# Side-chain swaps in a nanobody against a putative transmembrane protein

The target is a putative transmembrane protein from Gammaproteobacteria.

Target sequence: MSDSGVNYIAWWGAILSTLLACIKVWEIWSNRFRIDIGHNFTSDPIQGNDILIRNLSSKPIILEYWELHYCSRWWPFRKFEEFESPGPDACDSRIDAHSSKTLPFRGQYHFNWSNTFLKGRSIYIKIYIAGRKPFYRKVFR

Starting nanobody, numbered sequentially along the chain: QVQLQESGGGLVQAGGSLRLSCAVSGITFSNYWGYWYRQAPGKQRELVAIITSDGTTKYADSAKGRFTISRDNTKNTVYLQMDNLKPEDTAVYYCNAYTFYEDYWGQGTQVTVSS

A model of the two together, with the target as the first chain:
């Protein structure tokens, strides 16, 4: 009986601590930073190319800057060549939780994405988010 | 802050003419492309005409020969002259300005062509 009293307190403490840890892990996983990149390319400069930056996170993000790069040969190193970026007057864009921002590339900003032009290279976007290190995401191929 | 205001829409008989205007503010003399789109009831929005920052124009097939896009950089205004209007041209006409990888839209102006 004395074992039952002490064991109940110890087991209750262990159960509560485990539940709190599980809640914390779930909280961290639910609040993780997540970005997805979509695209819709056309050969017509009038309709243009679209790149979608989707914020799948539960919190808003601030897009500070972006760069488009060609990526050639993945072994042993990737080589990135910037071909497009906004001008020096680029402004921060807020992307709300579970929302997206479209980057339209039309007319003089319409870039070629054909296999003949790319010659095995991929298109990547380098994304600058406030409070985070810049990172690359594949857009095409 | 970029703002676009369309004007010049209204009711006109078939064969008539209208001139739409789009006053652009927040982008002065800058290199923006002007676009005119239209959306008829129950249809998708379609491109009508483009004018580049250097004055080069392009037209959709449905608008060639009847519509003329132009711009006045001193007034920072884009125009769409619509001639020989047909009932199928009835739609809400939208102005769009594109620069620095961004689209800016007006609220639209109704054009109605009666037979």
């Amino acid at each position: 009986m004395s074992d039952s009293g002490v064991n109940y307190i110890a087991w209750w403490g262990a159960i509560l601590s485990t539940l709190l840890a599980c809640i914390k892990v779930w909280e961290i996983w639910s609040n993780r930073f997540r970005i997805d990149i979509g695209h819709n390319f056309t050969s017509d400069p009038i309709q243009g190319n679209d790149i979608l930056i989707r914020n799948l996170s539960s919190k808003p993000i601030i897009l500070e800057y972006w760069e488009l790069h060609y990526c050639s040969r993945w072994w042993p190193f990737r080589k990135f060549e910037e071909f497009e970026s906004p001008g020096p007057d680029a402004c921060d864009s807020r992307i709300d939780a579970h929302s997206s921002k479209t980057l339209p590339f039309r007319g003089q900003y319409h870039f070629n994405w054909s296999n003949t032009f790319l010659k095995g290279r991929s298109i990547y976007i380098k994304i600058y988010i406030a409070g985070r290190k810049p990172f690359y995401r594949k857009v095409f191929r | 802050q970029v703002q676009l205001q369309e004007s010049g829409g209204g009711l006109v008989q078939a064969g008539g003419s209208l001139r739409l205007s789009c006053a652009v503010s927040g982008i002065t003399f800058s290199n923006y492309w002007g676009y005119w789109y239209r959306q008829a009831p129950g249809k998708q929005r379609e491109l009508v005409a483009i004018i580049t920052s250097d004055g080069t124009t392009k037209y959709a097939d449905s608008a060639k020969g009847r519509f003329t896009i132009s711009r006045d950089n001193t007034k920072n205004t884009v125009y769409l002259q619509m001639d020989n209007l047909k009932p199928e041209d009835t739609a809400v006409y939208y102005c769009n300005a594109y620069t620095f990888y961004e689209d800016y839209w007006g609220q639209g102006t109704q054009v109605t062509v009666s037979s």

Every structure and outcome here comes from computational prediction, and none from a laboratory measurement.

## Trial 1: Tyr101Phe + Asp103Glu

The starting nanobody, our incumbent, has no reliable placement on the target and so no contacts to read. What happens if its CDR3 loop loses a hydroxyl and lengthens an acidic side chain?

Prediction: The variant comes out behind. It too lacks a settled placement, so contacts cannot explain why.

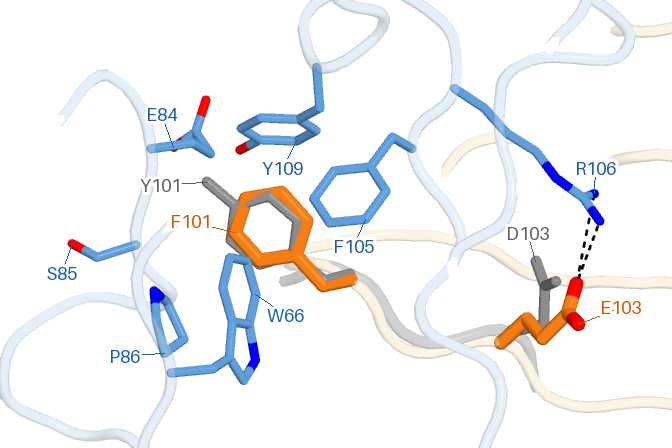
Tyr101Phe + Asp103Glu near target Trp66, Phe105 and Arg106, with old side chains gray, new ones orange and target residues blue. Each close-up shows one of several predicted models, with close polar atoms joined by dashes; the text follows the consensus of the predictions, so the two can differ.

## Trial 2: Trp33Lys + Tyr98Phe

Does it help to trade a large CDR1 ring for a positive charge while removing a CDR3 hydroxyl?

Prediction: This design is predicted to bind more weakly. Neither version docks convincingly, leaving the cause open.

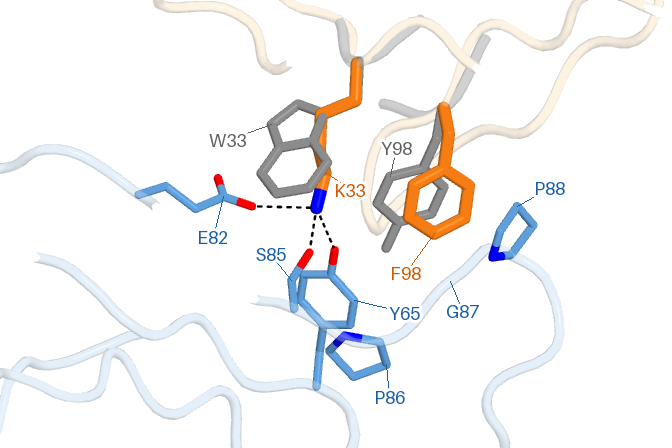
Trp33Lys + Tyr98Phe, with the old binder overlaid on the new pose, near target Tyr65, Glu82 and Pro86.

## Trial 3: Trp33Phe + Ser53Val + Phe100Leu + Asp103Gln

What about a smaller ring in CDR1, a greasier residue in CDR2, and a CDR3 that sheds a ring and a charge?

Prediction: The combination falls behind the incumbent, with no dependable interface to interpret.

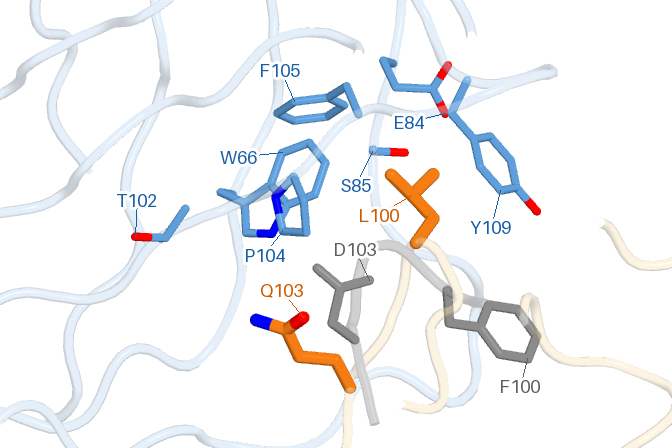
Phe100Leu and Asp103Gln near target Trp66, Pro104 and Tyr109.

## Trial 4: Tyr35Asn + Tyr98Phe + Tyr101Phe + Asp103Asn

Suppose small amides replace a CDR1 tyrosine and a CDR3 aspartate, while two CDR3 rings lose their hydroxyls. Which way does the design move?

Prediction: It is expected to bind more weakly. Its placement stays uncertain, and no single swap can be blamed.

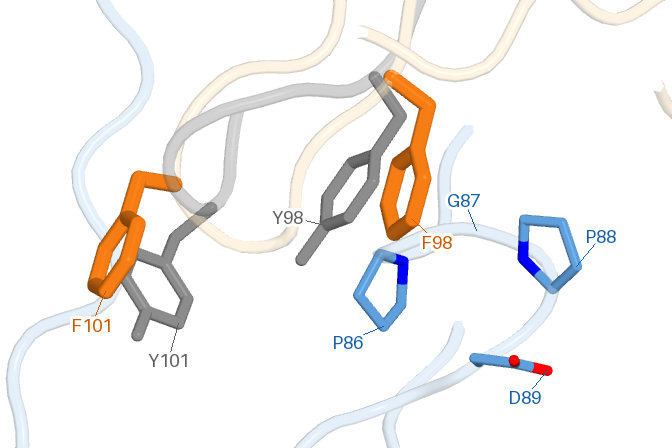
Tyr98Phe and Tyr101Phe, with the old binder overlaid on the new pose, near target Pro86, Pro88 and Asp89.

## Trial 5: Ile50Leu + Tyr98Glu

How does the nanobody fare with a differently branched CDR2 side chain and an acid replacing a CDR3 ring?

Prediction: It comes out behind, without trustworthy contacts to suggest a reason. The starting design remains the incumbent.

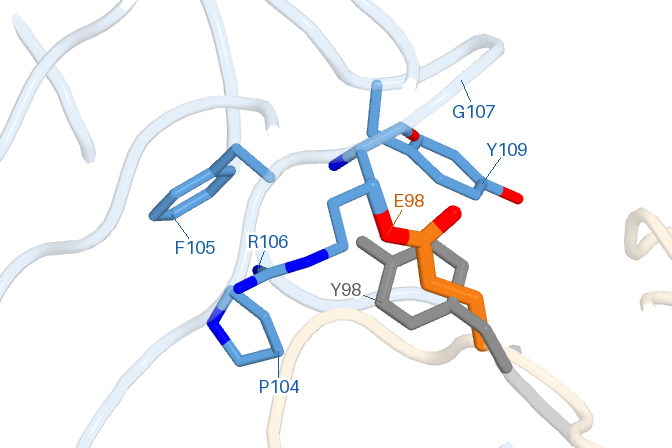
Tyr98Glu near target Pro104, Arg106 and Tyr109.

## Trial 6: Asn96Glu + Phe100Lys + Tyr101Phe + Asp103Glu

What if the swaps of trial 1 return with two more in CDR3, an acid at 96 and a lysine at 100?

Prediction: The design is predicted to bind far more tightly and becomes the incumbent. It now has a defined interface. Binder Glu96 and Glu103 form salt bridges with target Arg106, and Glu103 also rests against target Pro104. Binder Phe101 nestles among target Trp66, Glu84, Pro86, Phe105 and Tyr109, while binder Lys100 lies against that same tyrosine.

Acids around an arginine and a ring in a largely aromatic patch plausibly explain the gain. Since the swaps at 101 and 103 lose as a pair, the gain requires at least one of the other two.

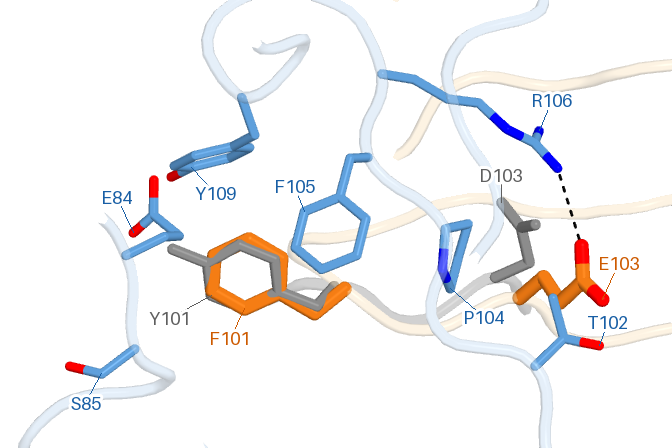
Tyr101Phe and Asp103Glu near target Pro104, Phe105, Arg106 and Tyr109.

## Trial 7: Lys58Asn + Lys100Leu + Phe101Tyr

In the binder, CDR2's Lys58 touches target Ile46, Lys100 meets target Tyr109, and Phe101 occupies the aromatic patch. What follows from removing both charges and restoring the hydroxyl?

Prediction: The variant comes out far behind and loses its defined placement. The hydroxyl may be costly to bury, though either lysine could also matter.

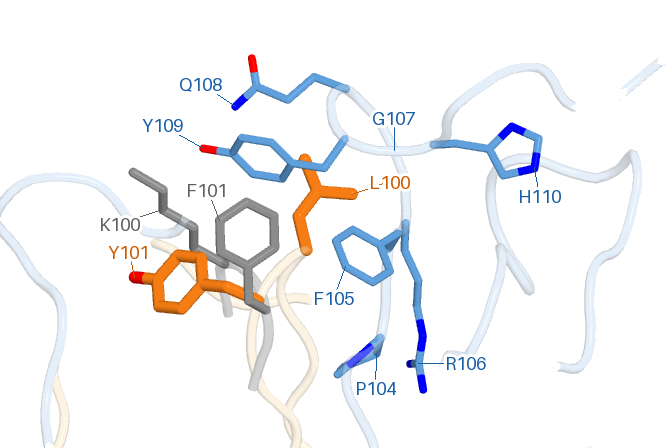
Lys100Leu and Phe101Tyr, overlaid on the earlier pose, near target Phe105 and Tyr109.

## Trial 8: Ile50Thr + Phe101Ile

Binder Ile50 leans on target Ile46, and binder Phe101 on target Trp66, Phe105 and their neighbors. Can smaller, branched side chains do these jobs?

Prediction: Much weaker binding is predicted, and no clear docking survives. Both swaps remove nonpolar surface, and isoleucine probably cannot reproduce the fit of a flat ring.

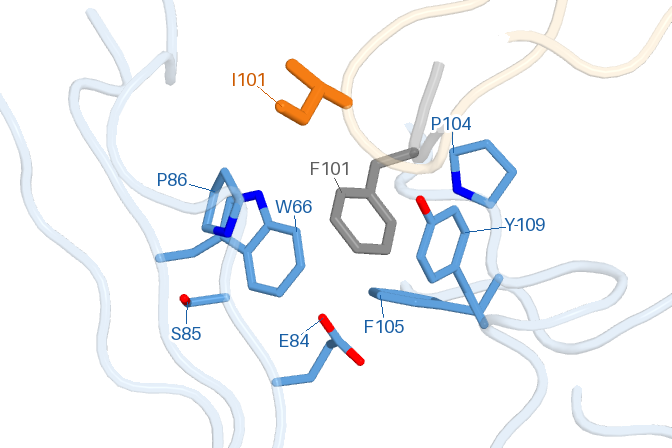
Phe101Ile near target Trp66, Pro86 and Phe105.

## Trial 9: Ile50Trp + Thr56Ser + Glu102Gln

In CDR2, Ile50 contacts target Ile46 and Thr56 has no lasting partner, while CDR3's Glu102 forms a salt bridge with target Lys101. What comes of enlarging the first, trimming the second and neutralizing the third?

Prediction: The two designs come out about level, so the incumbent stays. Trp50 keeps the contact with target Ile46, and framework Leu47 gains one with target Gln47. Gln102 only grazes target Pro104, whose backbone loses a hydrogen bond from binder Tyr98. Gains may offset losses, or the salt bridge may be worth little.

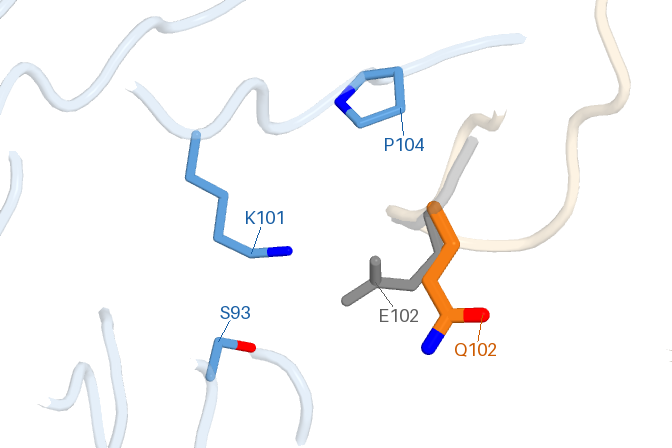
Glu102Gln near target Ser93, Lys101 and Pro104.

## Trial 10: Tyr98Arg + Phe101Met + Glu102Pro + Glu103Gln

Binder Tyr98 lies against target Pro104 and Arg106 and hydrogen-bonds to their backbone. Its neighbor Phe101 fills the aromatic patch, and Glu102 and Glu103 pair with target Lys101 and Arg106, respectively. How does rewriting all four play out?

Prediction: The design falls far behind, with no reliable placement. Losing rings and acids while adding positive charge near target Arg106 likely spoils both shape and charge matching.

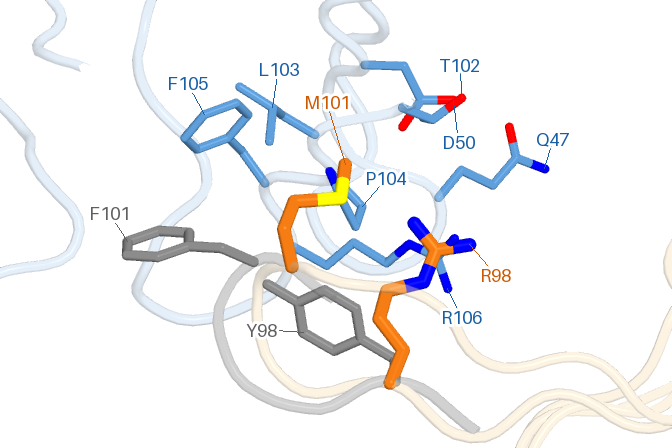
Tyr98Arg and Phe101Met, overlaid on the earlier pose, near target Pro104, Phe105 and Arg106.

## Trial 11: Glu96Ala + Phe101Gln

Binder Glu96 pairs with target Arg106, and binder Phe101 sits among the target's rings. What do a methyl group and a polar amide do in their places?

Prediction: This variant is predicted to bind far more weakly, and its interface is undefined. Alanine cannot form the salt bridge, and glutamine probably suits the mostly nonpolar patch poorly.

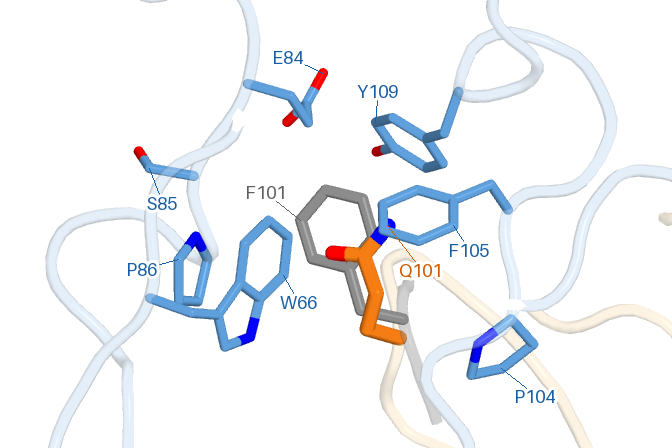
Phe101Gln near target Trp66, Phe105 and Tyr109.

## Trial 12: Tyr35Arg + Glu102Leu + Glu103Asp

CDR1's Tyr35 touches target Ile46 and Arg106 and hydrogen-bonds to the Ile46 backbone. Binder Glu102 and Glu103 bridge to target Lys101 and Arg106. What if the ring becomes a base, one acid turns greasy and the other shortens?

Prediction: The result lands far behind, without a settled pose. Arg35 may repel target Arg106, and aspartate may not reach it.

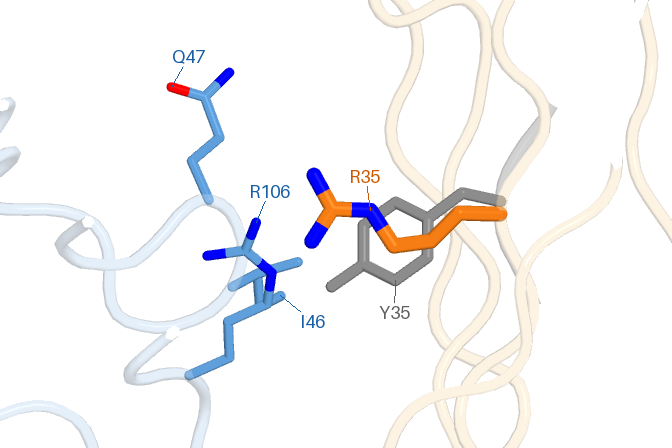
Tyr35Arg near target Ile46, Gln47 and Arg106.

## Trial 13: Tyr35Thr + Phe101Tyr + Glu102Gly

The binder's Tyr35 spans target Ile46 and Arg106, its Phe101 meets the aromatic patch, and its Glu102 pairs with target Lys101. Does it pay to shrink 35 and 102 and add a hydroxyl at 101?

Prediction: The nanobody is expected to bind much more weakly and no longer docks clearly. Tyr101 again accompanies a loss, but a missing ring at 35 or a floppier loop could contribute.

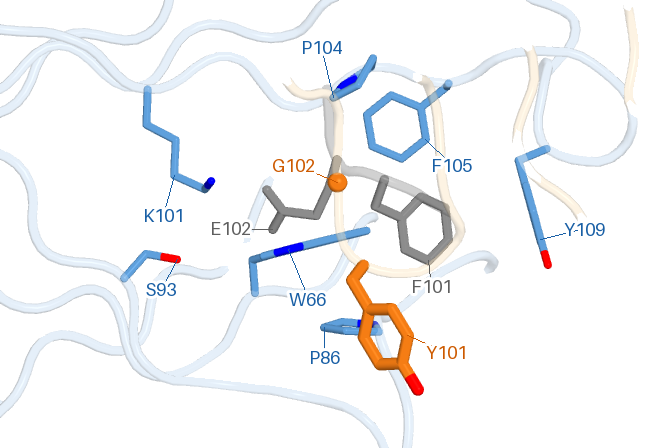
Phe101Tyr and Glu102Gly, overlaid on the earlier pose, near target Trp66, Lys101 and Phe105.

## Trial 14: Tyr35Asp + Glu96Pro + Tyr98Asn

Binder Tyr35, Glu96 and Tyr98 all contact target Arg106, and the tyrosines also bond to the target's backbone. Can an acid at 35, a proline and a small amide take over?

Prediction: They come out far behind, with the placement uncertain. The new acid apparently cannot make up for the lost rings and salt bridge, and proline may distort the base of CDR3.

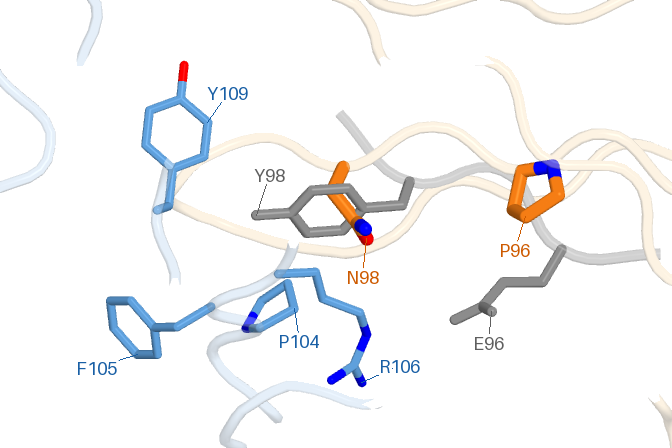
Glu96Pro and Tyr98Asn near target Pro104 and Arg106.

## Trial 15: Tyr35His + Tyr98Lys + Lys100Arg

Both binder tyrosines touch target Arg106, while binder Lys100 rests on target Tyr109. What is the effect of a smaller ring, an added positive charge and a broader basic group?

Prediction: Modelled binding is far weaker, and no dependable contacts remain. Lysine at 98 may both give up ring packing and repel target Arg106, although its effect is not isolated.

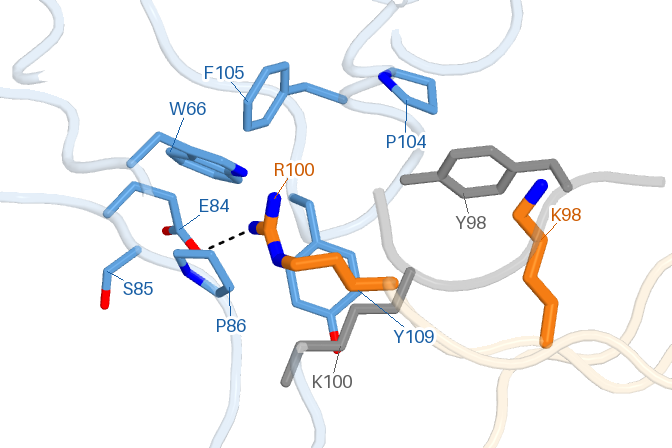
Tyr98Lys and Lys100Arg near target Glu84, Pro104 and Tyr109.

## Trial 16: Tyr35Leu + Ile50Asn + Tyr98Gly + Phe101Met

The binder's Tyr35 and Ile50 meet target Ile46, its Tyr98 covers target Pro104 and Arg106, and its Phe101 sits in the aromatic patch. What happens with all three rings replaced and an amide at 50?

Prediction: The design trails by a wide margin and has no clear placement. Leucine and methionine are still greasy, so shape and hydrogen bonding may matter beyond hydrophobicity.

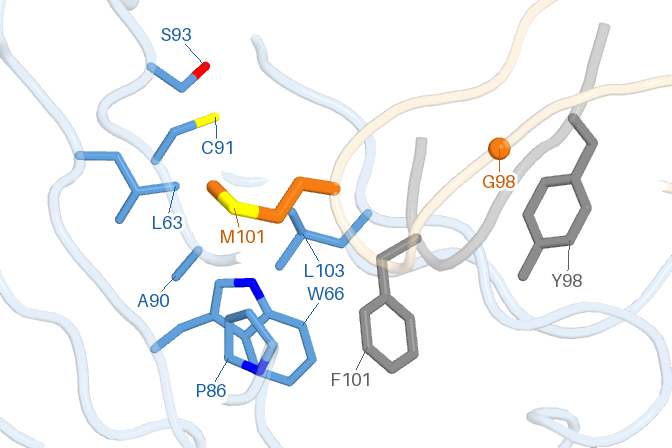
Tyr98Gly and Phe101Met near target Leu63, Trp66 and Leu103.

## Trial 17: Ile50Trp + Thr99His + Glu102Gln

Binder Ile50 touches target Ile46, binder Glu102 pairs with target Lys101, and CDR3's Thr99 has no consistent partner. How do two swaps from trial 9 fare alongside a histidine at 99?

Prediction: The variant comes out ahead and becomes the incumbent. Trp50 lies against target Ile46, Gln102 merely brushes target Lys101 and Pro104, and binder Tyr98 loses its hydrogen bond to the Pro104 backbone.

The difference from trial 9 is gaining His99 and keeping Thr56. Neither shows a steady target contact, so any benefit is presumably indirect, perhaps through loop shape.

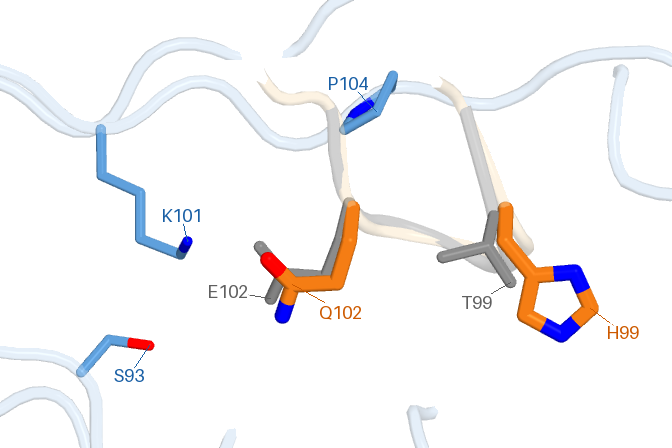
Thr99His and Glu102Gln near target Ser93, Lys101 and Pro104.

## Trial 18: Ser53Thr + Lys58Gly

In CDR2, Ser53 makes no lasting contact and Lys58 leans on target Ile46. What if the first gains a methyl and the second loses its side chain?

Prediction: The design is predicted to bind more tightly, and both swaps are kept. Neither new residue holds onto the target, but binder Trp33 now meets target Ile46, while binder Tyr35 loses a hydrogen bond to target Arg106. Removing the lysine may let target Ile46 settle against the binder's rings, though the swaps are not tested separately.

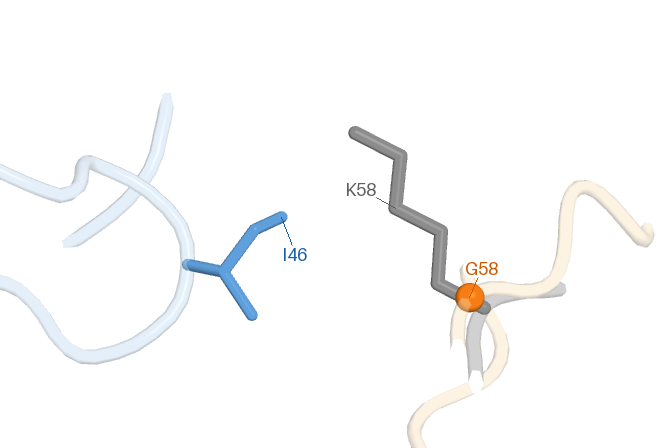
Lys58Gly near target Ile46.

## What this target wants from a binder

The best design overall carries the swaps of trials 6, 17 and 18. It has a confidently modelled interface and is predicted to bind far more tightly than the start.

Final sequence: QVQLQESGGGLVQAGGSLRLSCAVSGITFSNYWGYWYRQAPGKQRELVAWITTDGTTGYADSAKGRFTISRDNTKNTVYLQMDNLKPEDTAVYYCEAYHKFQEYWGQGTQVTVSS

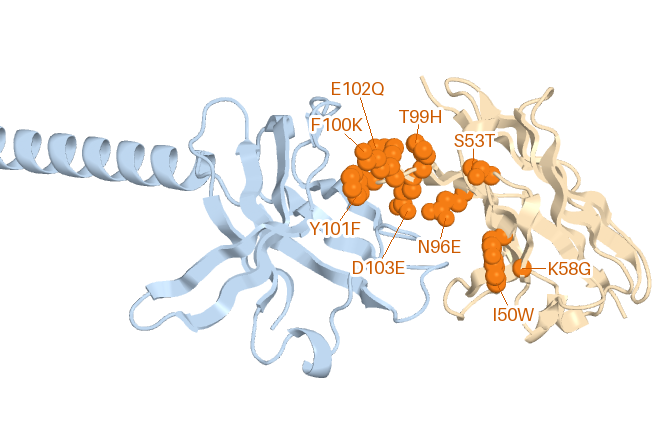
The whole final complex, with the target pale blue, the binder pale orange and side chains that differ from the start as orange spheres.

The predictions favor phenylalanine at binder position 101, set among target Trp66, Pro86, Phe105 and Tyr109, with binder Lys100 alongside. They favor glutamates at 96 and 103 to pair with target Arg106, even though Glu103 also lies near the like-charged target Asp50. They favor tyrosines at 35 and 98, which combine ring packing with hydrogen bonds to the target's backbone. Binder Trp33 and Trp50 add nonpolar surface around target Ile46, although isoleucine also serves at 50.

The binder's Lys58 contact and Glu102 salt bridge appear dispensable. The predictions disfavor replacing the rings at 35, 98 and 101, even with tyrosine at 101, as well as removing acids or adding positive charge beside target Arg106. Because every trial combines swaps, these preferences are inferences from recurring patterns.